# Designing a minibinder against a lanthionine synthetase C-like protein

Our target was a lanthionine synthetase C-like protein from Bacteroidales.

Target sequence: MKNLFTSHKEELKDLLRYGVLKAEVLENPGLYNGRLGMTILFYEYSRYCDDPLYEQFADEIMDSVLELPNDLSLNFSNGLSGIGWGMAYLLKKGFIEGNMDEILSDIDQKLNKSDLKESDKGYSTYLNMREGKTDNENEILKNIWESCLYHSFLNNLKINI

Starting minibinder: LSEEEELKEEIKELKKMAKIALSLIKEWEESDEEDEEEDIFVQFFMFFLKNNKKDLIKLAKLN

Folding the sequences together gives this model.
């Protein structure tokens, strides 16, 4: 049985490397189209290609994500709920190590002081990840990939959008 | 002047990568066999490429 990706493995790796390396490091810390999404992308690529260079990139970006602005939104796409989700994801998958409650304590404190309720979709999605519930994980990962890789390949087409 | 040349080289590289992506999409779409599931990373990347095929075609045609 011929496997498409086995026969084109080097071309696929070149394309993946180009896409990951050309993804911009954004000033926003968030999960979608932001530094945390980029962090997840680099950690996942490092594990896929078994190359610690991309883990080093992810570690550097992660340091900047931990310096959260005081006026960050609370939403999932670009705010604290999504950042919390992403950090819980990275801990669950073993990309980073540590005590989850200690690492997320600042985020939890800010979310607990807010008017957000567990009926909020982004907040509930974050809480579910902390409890190990993964119902939306693949959808969220696809959205992270879409947002990060869009800049790599498609941002230069902005004159056509 | 040097900035303009760097932009032209970047566009040339983007065109090359877009053409590779389109070739992979074509072979993926023409496969008659259901292969064993690839690594989830590759599946998400191919899903992204397929969903943006129209834009990749435009990128491959940049001048």
């Amino acid at each position: 049985m011929k496997n498409l990706f086995t026969s084109h493995k080097e071309e696929l790796k070149d394309l993946l490397r180009y896409g990951v390396l050309k993804a911009e490091v954004l000033e926003n810390p968030g999960l979608y189209n932001g530094r945390l999404g980029m962090t997840i992308l680099f950690y996942e690529y490092s594990r896929y290609c078994d190359d610690p260079l991309y883990e080093q990139f992810a570690d550097e970006i992660m340091d900047s994500v931990l310096e959260l602005p005081n006026d960050l939104s609370l939403n999932f796409s670009n705010g604290l709920s999504g950042i919390g989700w992403g950090m819980a994801y990275l801990l669950k998958k073993g990309f980073i190590e540590g005590n989850m409650d200690e690492i997320l304590s600042d985020i939890d404190q800010k979310l607990n002081k807010s008017d957000l309720k567990e009926s909020d979709k982004g907040y509930s999605t974050y809480l579910n990840m902390r409890e190990g519930k993964t119902d939306n994980e693949n959808e969220i990962l696809k959205n992270i990939w879409e947002s990060c890789l869009y800049h790599s390949f498609l941002n230069n087409l902005k004159i056509n959008i | 002047l040097s900035e303009e040349e760097e932009l032209k080289e970047e566009i040339k590289e983007l065109k090359k990568m877009a053409k590779i992506a389109l070739s992979l999409i074509k072979e993926w779409e023409e496969s008659d066999e259901e292969d064993e599931e690839e690594d989830i990373f590759v599946q998400f990347f191919m899903f992204f490429l397929k969903n943006n095929k129209k834009d990749l075609i435009k990128l491959a045609k940049l001048n």

Every structure and every verdict on binding here was computed from a modelled interface, not measured.

## The binder's second helix

Round 1 put F41M/F48Y into the starting binder, and the predicted effect was negative. Binder F41 had rested against target L16, E44, Y45, Y48 and W145, and binder F48 against target E146, L149, Y150, F153 and L154. One mutation removed a ring, and the other brought a hydroxyl to a mostly hydrophobic patch. The variant could not be placed reliably, so we could not tell which mattered, and the starting design stayed.

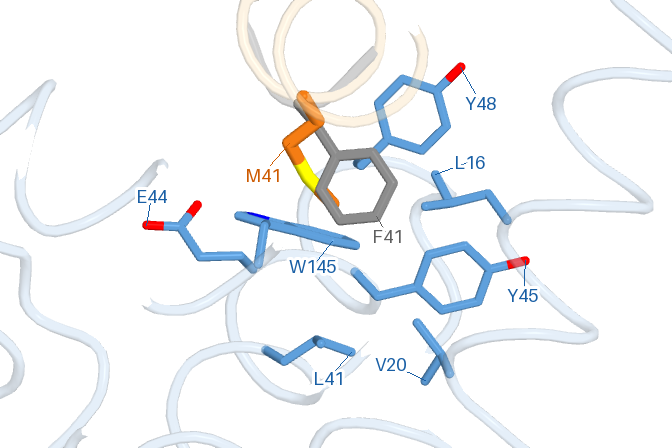
Binder F41M is shown near target L16, Y45, Y48 and W145, with the old side chain gray, the new one orange and target residues blue. Dashes in these pictures mark polar contacts in a single prediction; the text goes by what most predictions agree on, which may be fewer bonds.

Round 2 tried F41M/M46V, with a positive predicted effect. The flexible M41 kept target E44, Y48 and W145 while giving up L16 and Y45. Binder V46 touched target F5, as methionine had, and added L12. This pair became the running best. Since methionine could evidently be accommodated at 41, F48Y looked the likelier culprit in round 1.

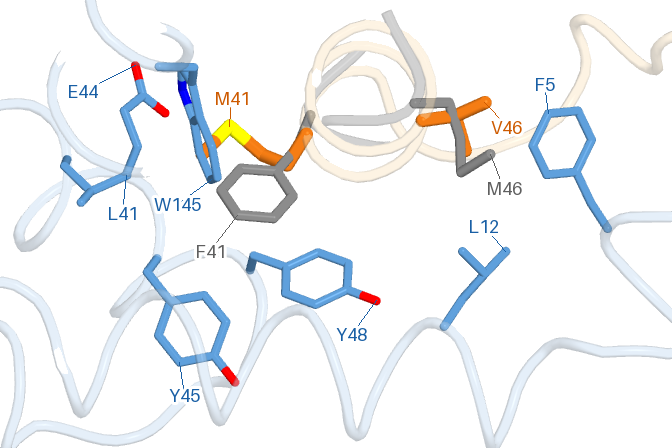
Binder F41M and M46V appear with target F5, L12, E44, Y48 and W145.

## Both helices, around target H8, L15 and Y18

In round 3, the predicted effect of E27L was positive. On the binder's first helix, E27 had hydrogen-bonded to target H8. Leucine gave up that bond but still leaned on the histidine. Perhaps covering the ring with a nonpolar side chain cost less than stripping water from a carboxylate. E27L was carried forward.

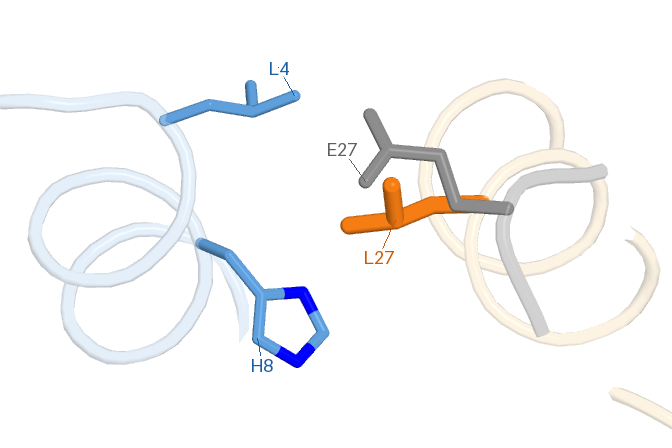
Binder E27L is drawn beside target L4 and H8.

Round 4 brought M17R/F48L and a strongly negative predicted effect. Binder M17 had lain against target L15 and Y18, and binder F48 against target E146, L149, Y150 and F153. No dependable pose emerged. A charge beside target L15 or a smaller side chain at binder 48 could each have hurt, and neither was kept.

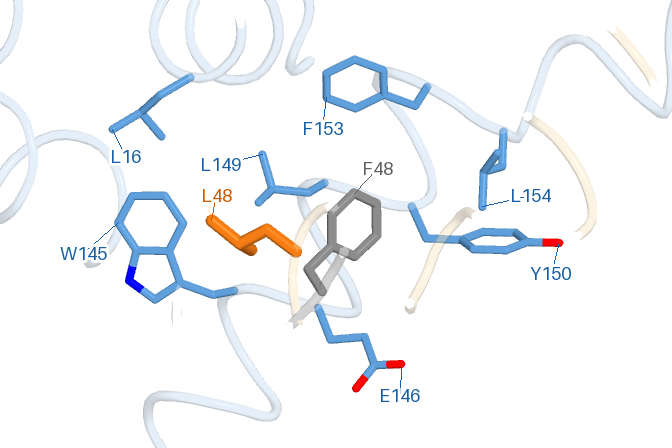
Binder F48L, laid onto the earlier design's pose, is shown with target E146, L149, Y150 and F153.

For M17Q/W28Y/V42I, in round 5, the predicted effect was positive. Binder Q17, uncharged and close to methionine in size, preserved the contacts with target L15 and Y18. The smaller ring of binder Y28 still met target L12, while binder I42 kept target Y48 and lost L12. These contacts did not explain the gain, but all three mutations entered the running best.

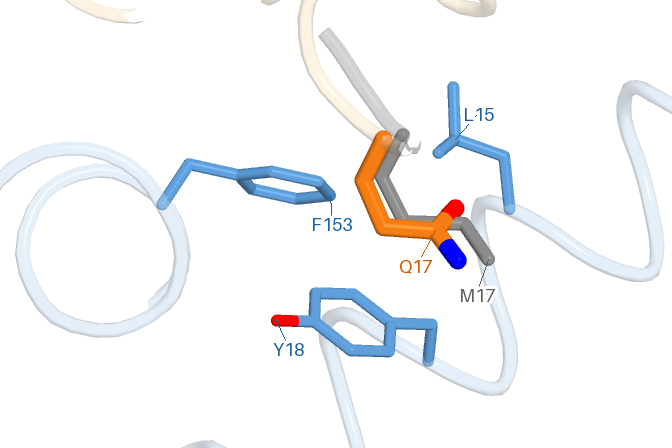
Binder M17Q appears alongside target L15, Y18 and F153.

Round 6 combined S23K/I40E/F45W, and the predicted effect was sharply negative. Binder S23 had had no lasting partner, and I40 had only grazed target N138. Binder F45, however, had been nestled among target L12, L15, L16, L149 and F153. Tryptophan may have been too bulky for that hydrophobic pocket, though with two new charges and no trustworthy pose, the blame remained open. The set was dropped.

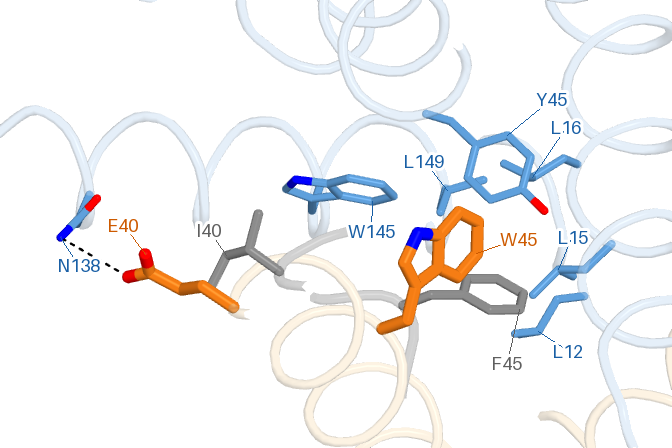
Binder F45W and I40E are shown with target L12, L15, L16, N138 and L149.

Round 7 tested L14I/S23K/L56F, whose predicted effect was positive. Binder I14 retained target N156 but let go of Y18 and F153. Binder K23 formed a salt bridge with target E11. On the second helix, F56 reached target F153 as well as L154, which leucine had already touched. The charge pair and the added aromatic packing were both plausible contributors, and the three mutations went forward together.

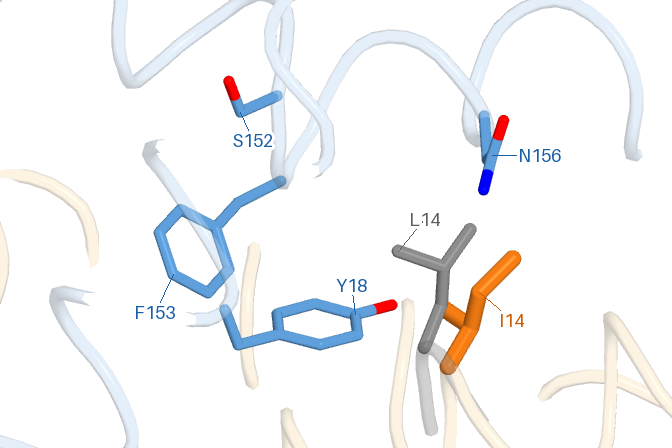
Binder L14I is drawn near target Y18, S152, F153 and N156.

## The hydrophobic middle and the patch at target L154

Round 8 introduced L24F/E33D/M41F, with a large negative predicted effect. Binder L24 had contacted target H8, E11 and L12, and binder M41 target E44, Y45, Y48 and W145. In the binder's loop, E33 had merely brushed target H8 and K9. Now the binder shifted, none of the three new residues held a steady contact, and its I14, I20 and Y28 lost contacts too. The two added rings may not have fitted the original arrangement, and the running best stood.

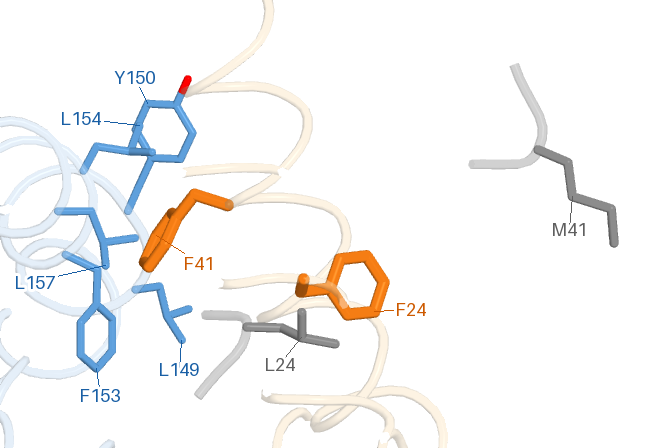
Binder M41F and L24F are shown with the old binder laid onto the new pose, along with target L149, Y150, F153, L154 and L157.

With F45L/L59K/L62V in round 9, the predicted effect was strongly negative. These mutations shrank the side chain in the pocket by target L12 and L149, put a charge where binder L59 had met target L154 and L157, and shortened the residue touching target N160. The variant's placement was uncertain, so lost hydrophobic packing was only an inference. Nothing was retained.

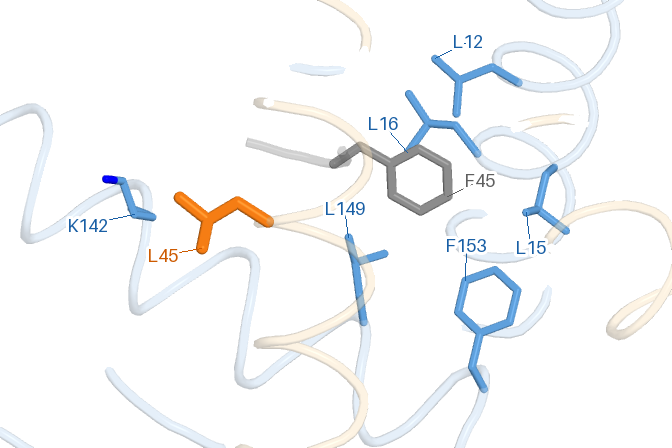
Binder F45L, overlaid on the earlier design's pose, appears among target L12, L15, L16, L149 and F153.

Round 10 made the single mutation D55W, and its predicted effect was heavily negative. On the binder's second helix, D55 had sat against target L154 and L157. You might expect two leucines to welcome a hydrophobic neighbour, yet no credible pose resulted. Either the aspartate contributed something its contacts did not reveal, or the indole lacked room. D55 stayed.

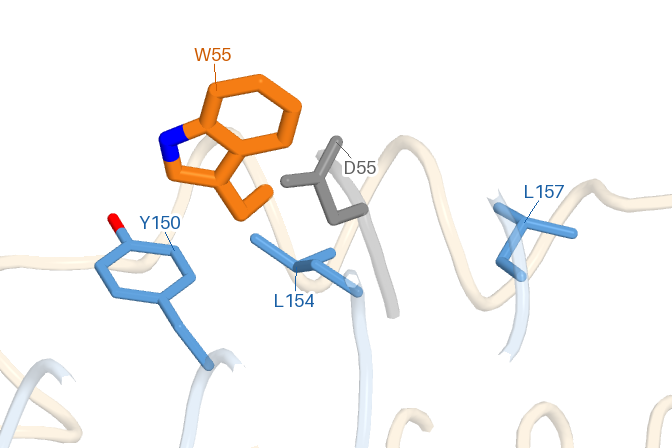
Binder D55W is shown beside target Y150, L154 and L157.

## Around target E11 and W145

Round 11 tried K23Q, for a strongly negative predicted effect. Neutral glutamine could not reproduce the lysine's salt bridge to target E11, and the variant found no reliable placement. That argued for a positive charge here, and K23 remained. Still, earlier designs had managed with serine, so the bridge alone did not explain so large a drop.

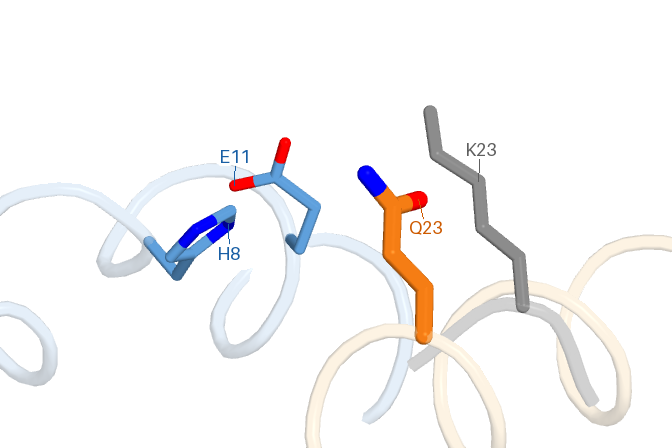
Binder K23Q appears next to target H8 and E11.

In round 12, K23E/F44K had a negative predicted effect. Binder E23 now faced a like charge in target E11. Binder F44 had covered target N138, L141, K142 and W145, whereas lysine kept only L141 and W145 and added a salt bridge to target E44. That bridge apparently could not offset the repulsion and reduced packing, and the pair was discarded. Why this fared less badly than K23Q was unclear.

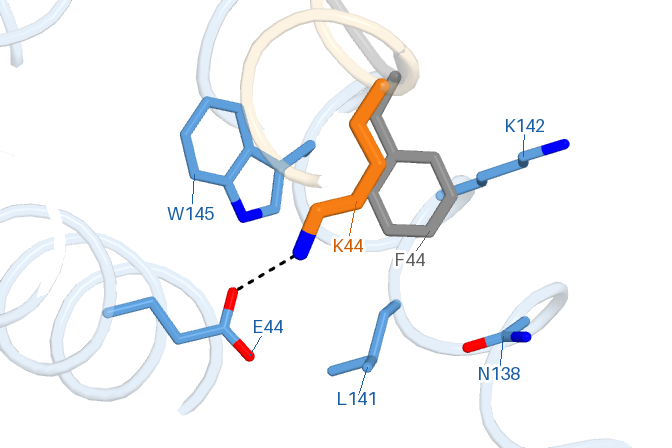
Binder F44K is drawn with target E44, N138, L141, K142 and W145.

Round 13 tested F44Y, and the predicted effect was essentially neutral. The tyrosine ring stayed against target L141, K142 and W145, and the contact with target N138 became a hydrogen bond. That bond may simply have repaid the cost of taking the hydroxyl out of water. The running best kept F44.

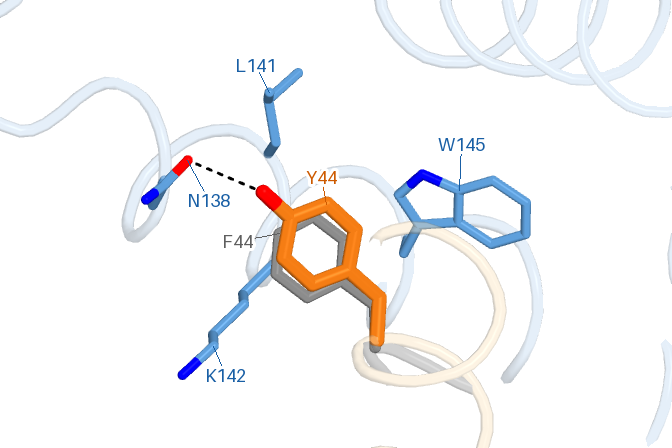
Binder F44Y is shown against target N138, L141, K142 and W145.

Round 14 joined Q17M/M41F/F44K, and the predicted effect was negative by a wide margin. Binder M17 touched target L15 and Y18, just as glutamine had. Binder F41 added target L16 and L41 to methionine's contacts, while binder K44 lost target N138 and K142, this time without a salt bridge. Elsewhere, binder V46 lost target L12 as binder I42 gained it, and binder I14 traded target N156 for Y18. Losing the ring at 44 was a plausible cause, though not an isolated one. The extra contacts at 41 did not save the variant, which was set aside.

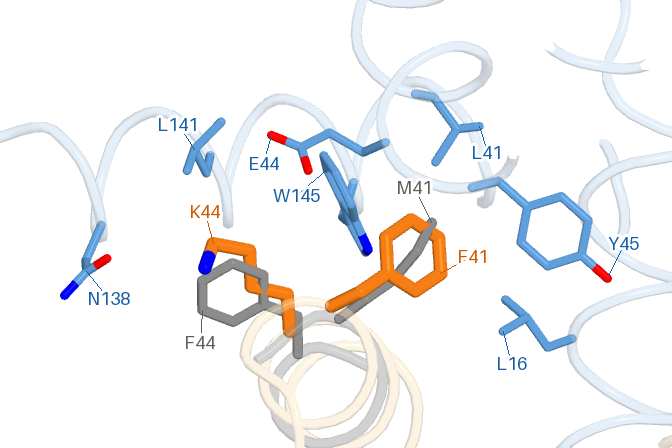
Binder M41F and F44K appear with target L16, L41, E44, N138, L141 and W145.

## The two ends of the second helix

For round 15, the mutations were M41P/D55L and the predicted effect was strongly negative. Proline lacks the reach that had let binder M41 span target E44, Y45, Y48 and W145, and it constrains the backbone. Leucine removed the binder's charge beside target L154 and L157. Without a believable pose, either could have been responsible, and both were left behind.

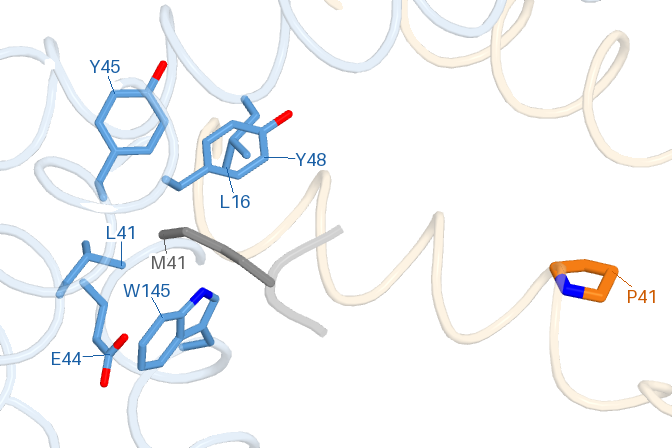
Binder M41P, placed on the earlier design's pose, is shown near target E44, Y45, Y48 and W145.

Round 16 paired D55N/K58Y, giving a large negative predicted effect. Asparagine kept roughly the shape of binder D55 without its charge, while tyrosine replaced a lysine that had only skimmed target L157. The complex could not be modelled with confidence, and the pair was rejected. Every replacement of D55 had removed its charge and fared badly, suggesting that the carboxylate mattered, although only D55W was tested alone.

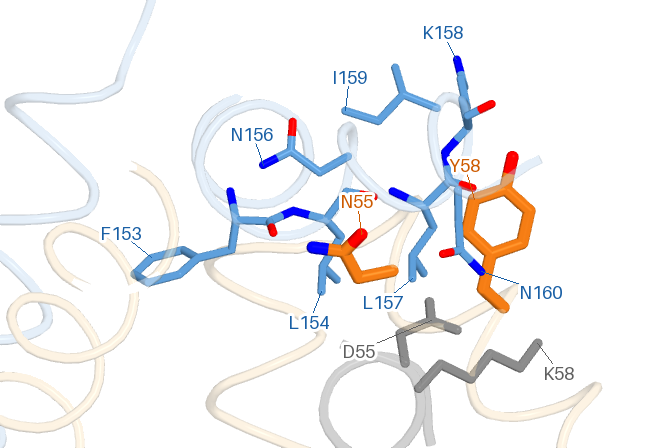
Binder D55N and K58Y, laid onto the earlier design's pose, appear with target F153, L154, L157 and K158.

## The whole interface

The overall best was the design from round 7, whose predicted binding was far better than that of the start. It carried L14I/M17Q/S23K/E27L/W28Y/F41M/V42I/M46V/L56F.

Final sequence: LSEEEELKEEIKEIKKQAKIALKLIKLYEESDEEDEEEDIMIQFFVFFLKNNKKDFIKLAKLN

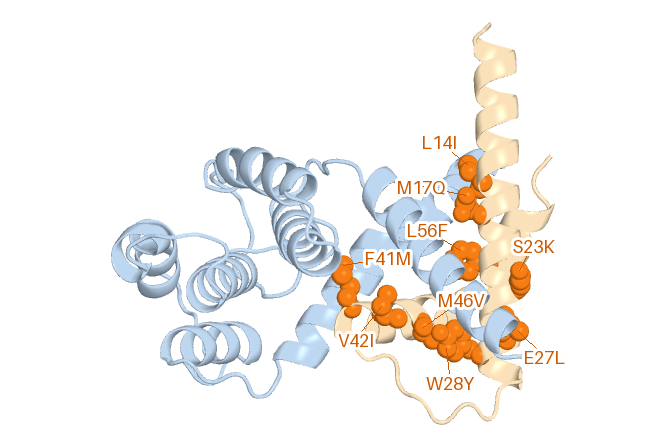
The final complex is shown with the target pale blue, the binder pale orange and the side chains that differ from the start as orange spheres.

So what did this target want? The predictions favored an aromatic face on the binder's second helix: phenylalanine or tyrosine at 44 against target L141, K142 and W145, F45 in the pocket around target L12, L15 and L16, and F48 against target L149, Y150 and F153. Flanking these, they favored a flexible methionine at binder 41, and D55 with hydrophobic F56 and L59 around target L154.

On the binder's first helix, the predictions favored lysine at 23 opposite target E11 and leucine at 27 against target H8, with L24 and an uncharged residue at 17 completing the face.

They disfavored removing the charge at binder 23 or 55. They also went against variants that resized 45, replaced F48, put lysine at 44 or 59, or put proline or a restored phenylalanine at 41, although each of those mutations was seen only in combination with others.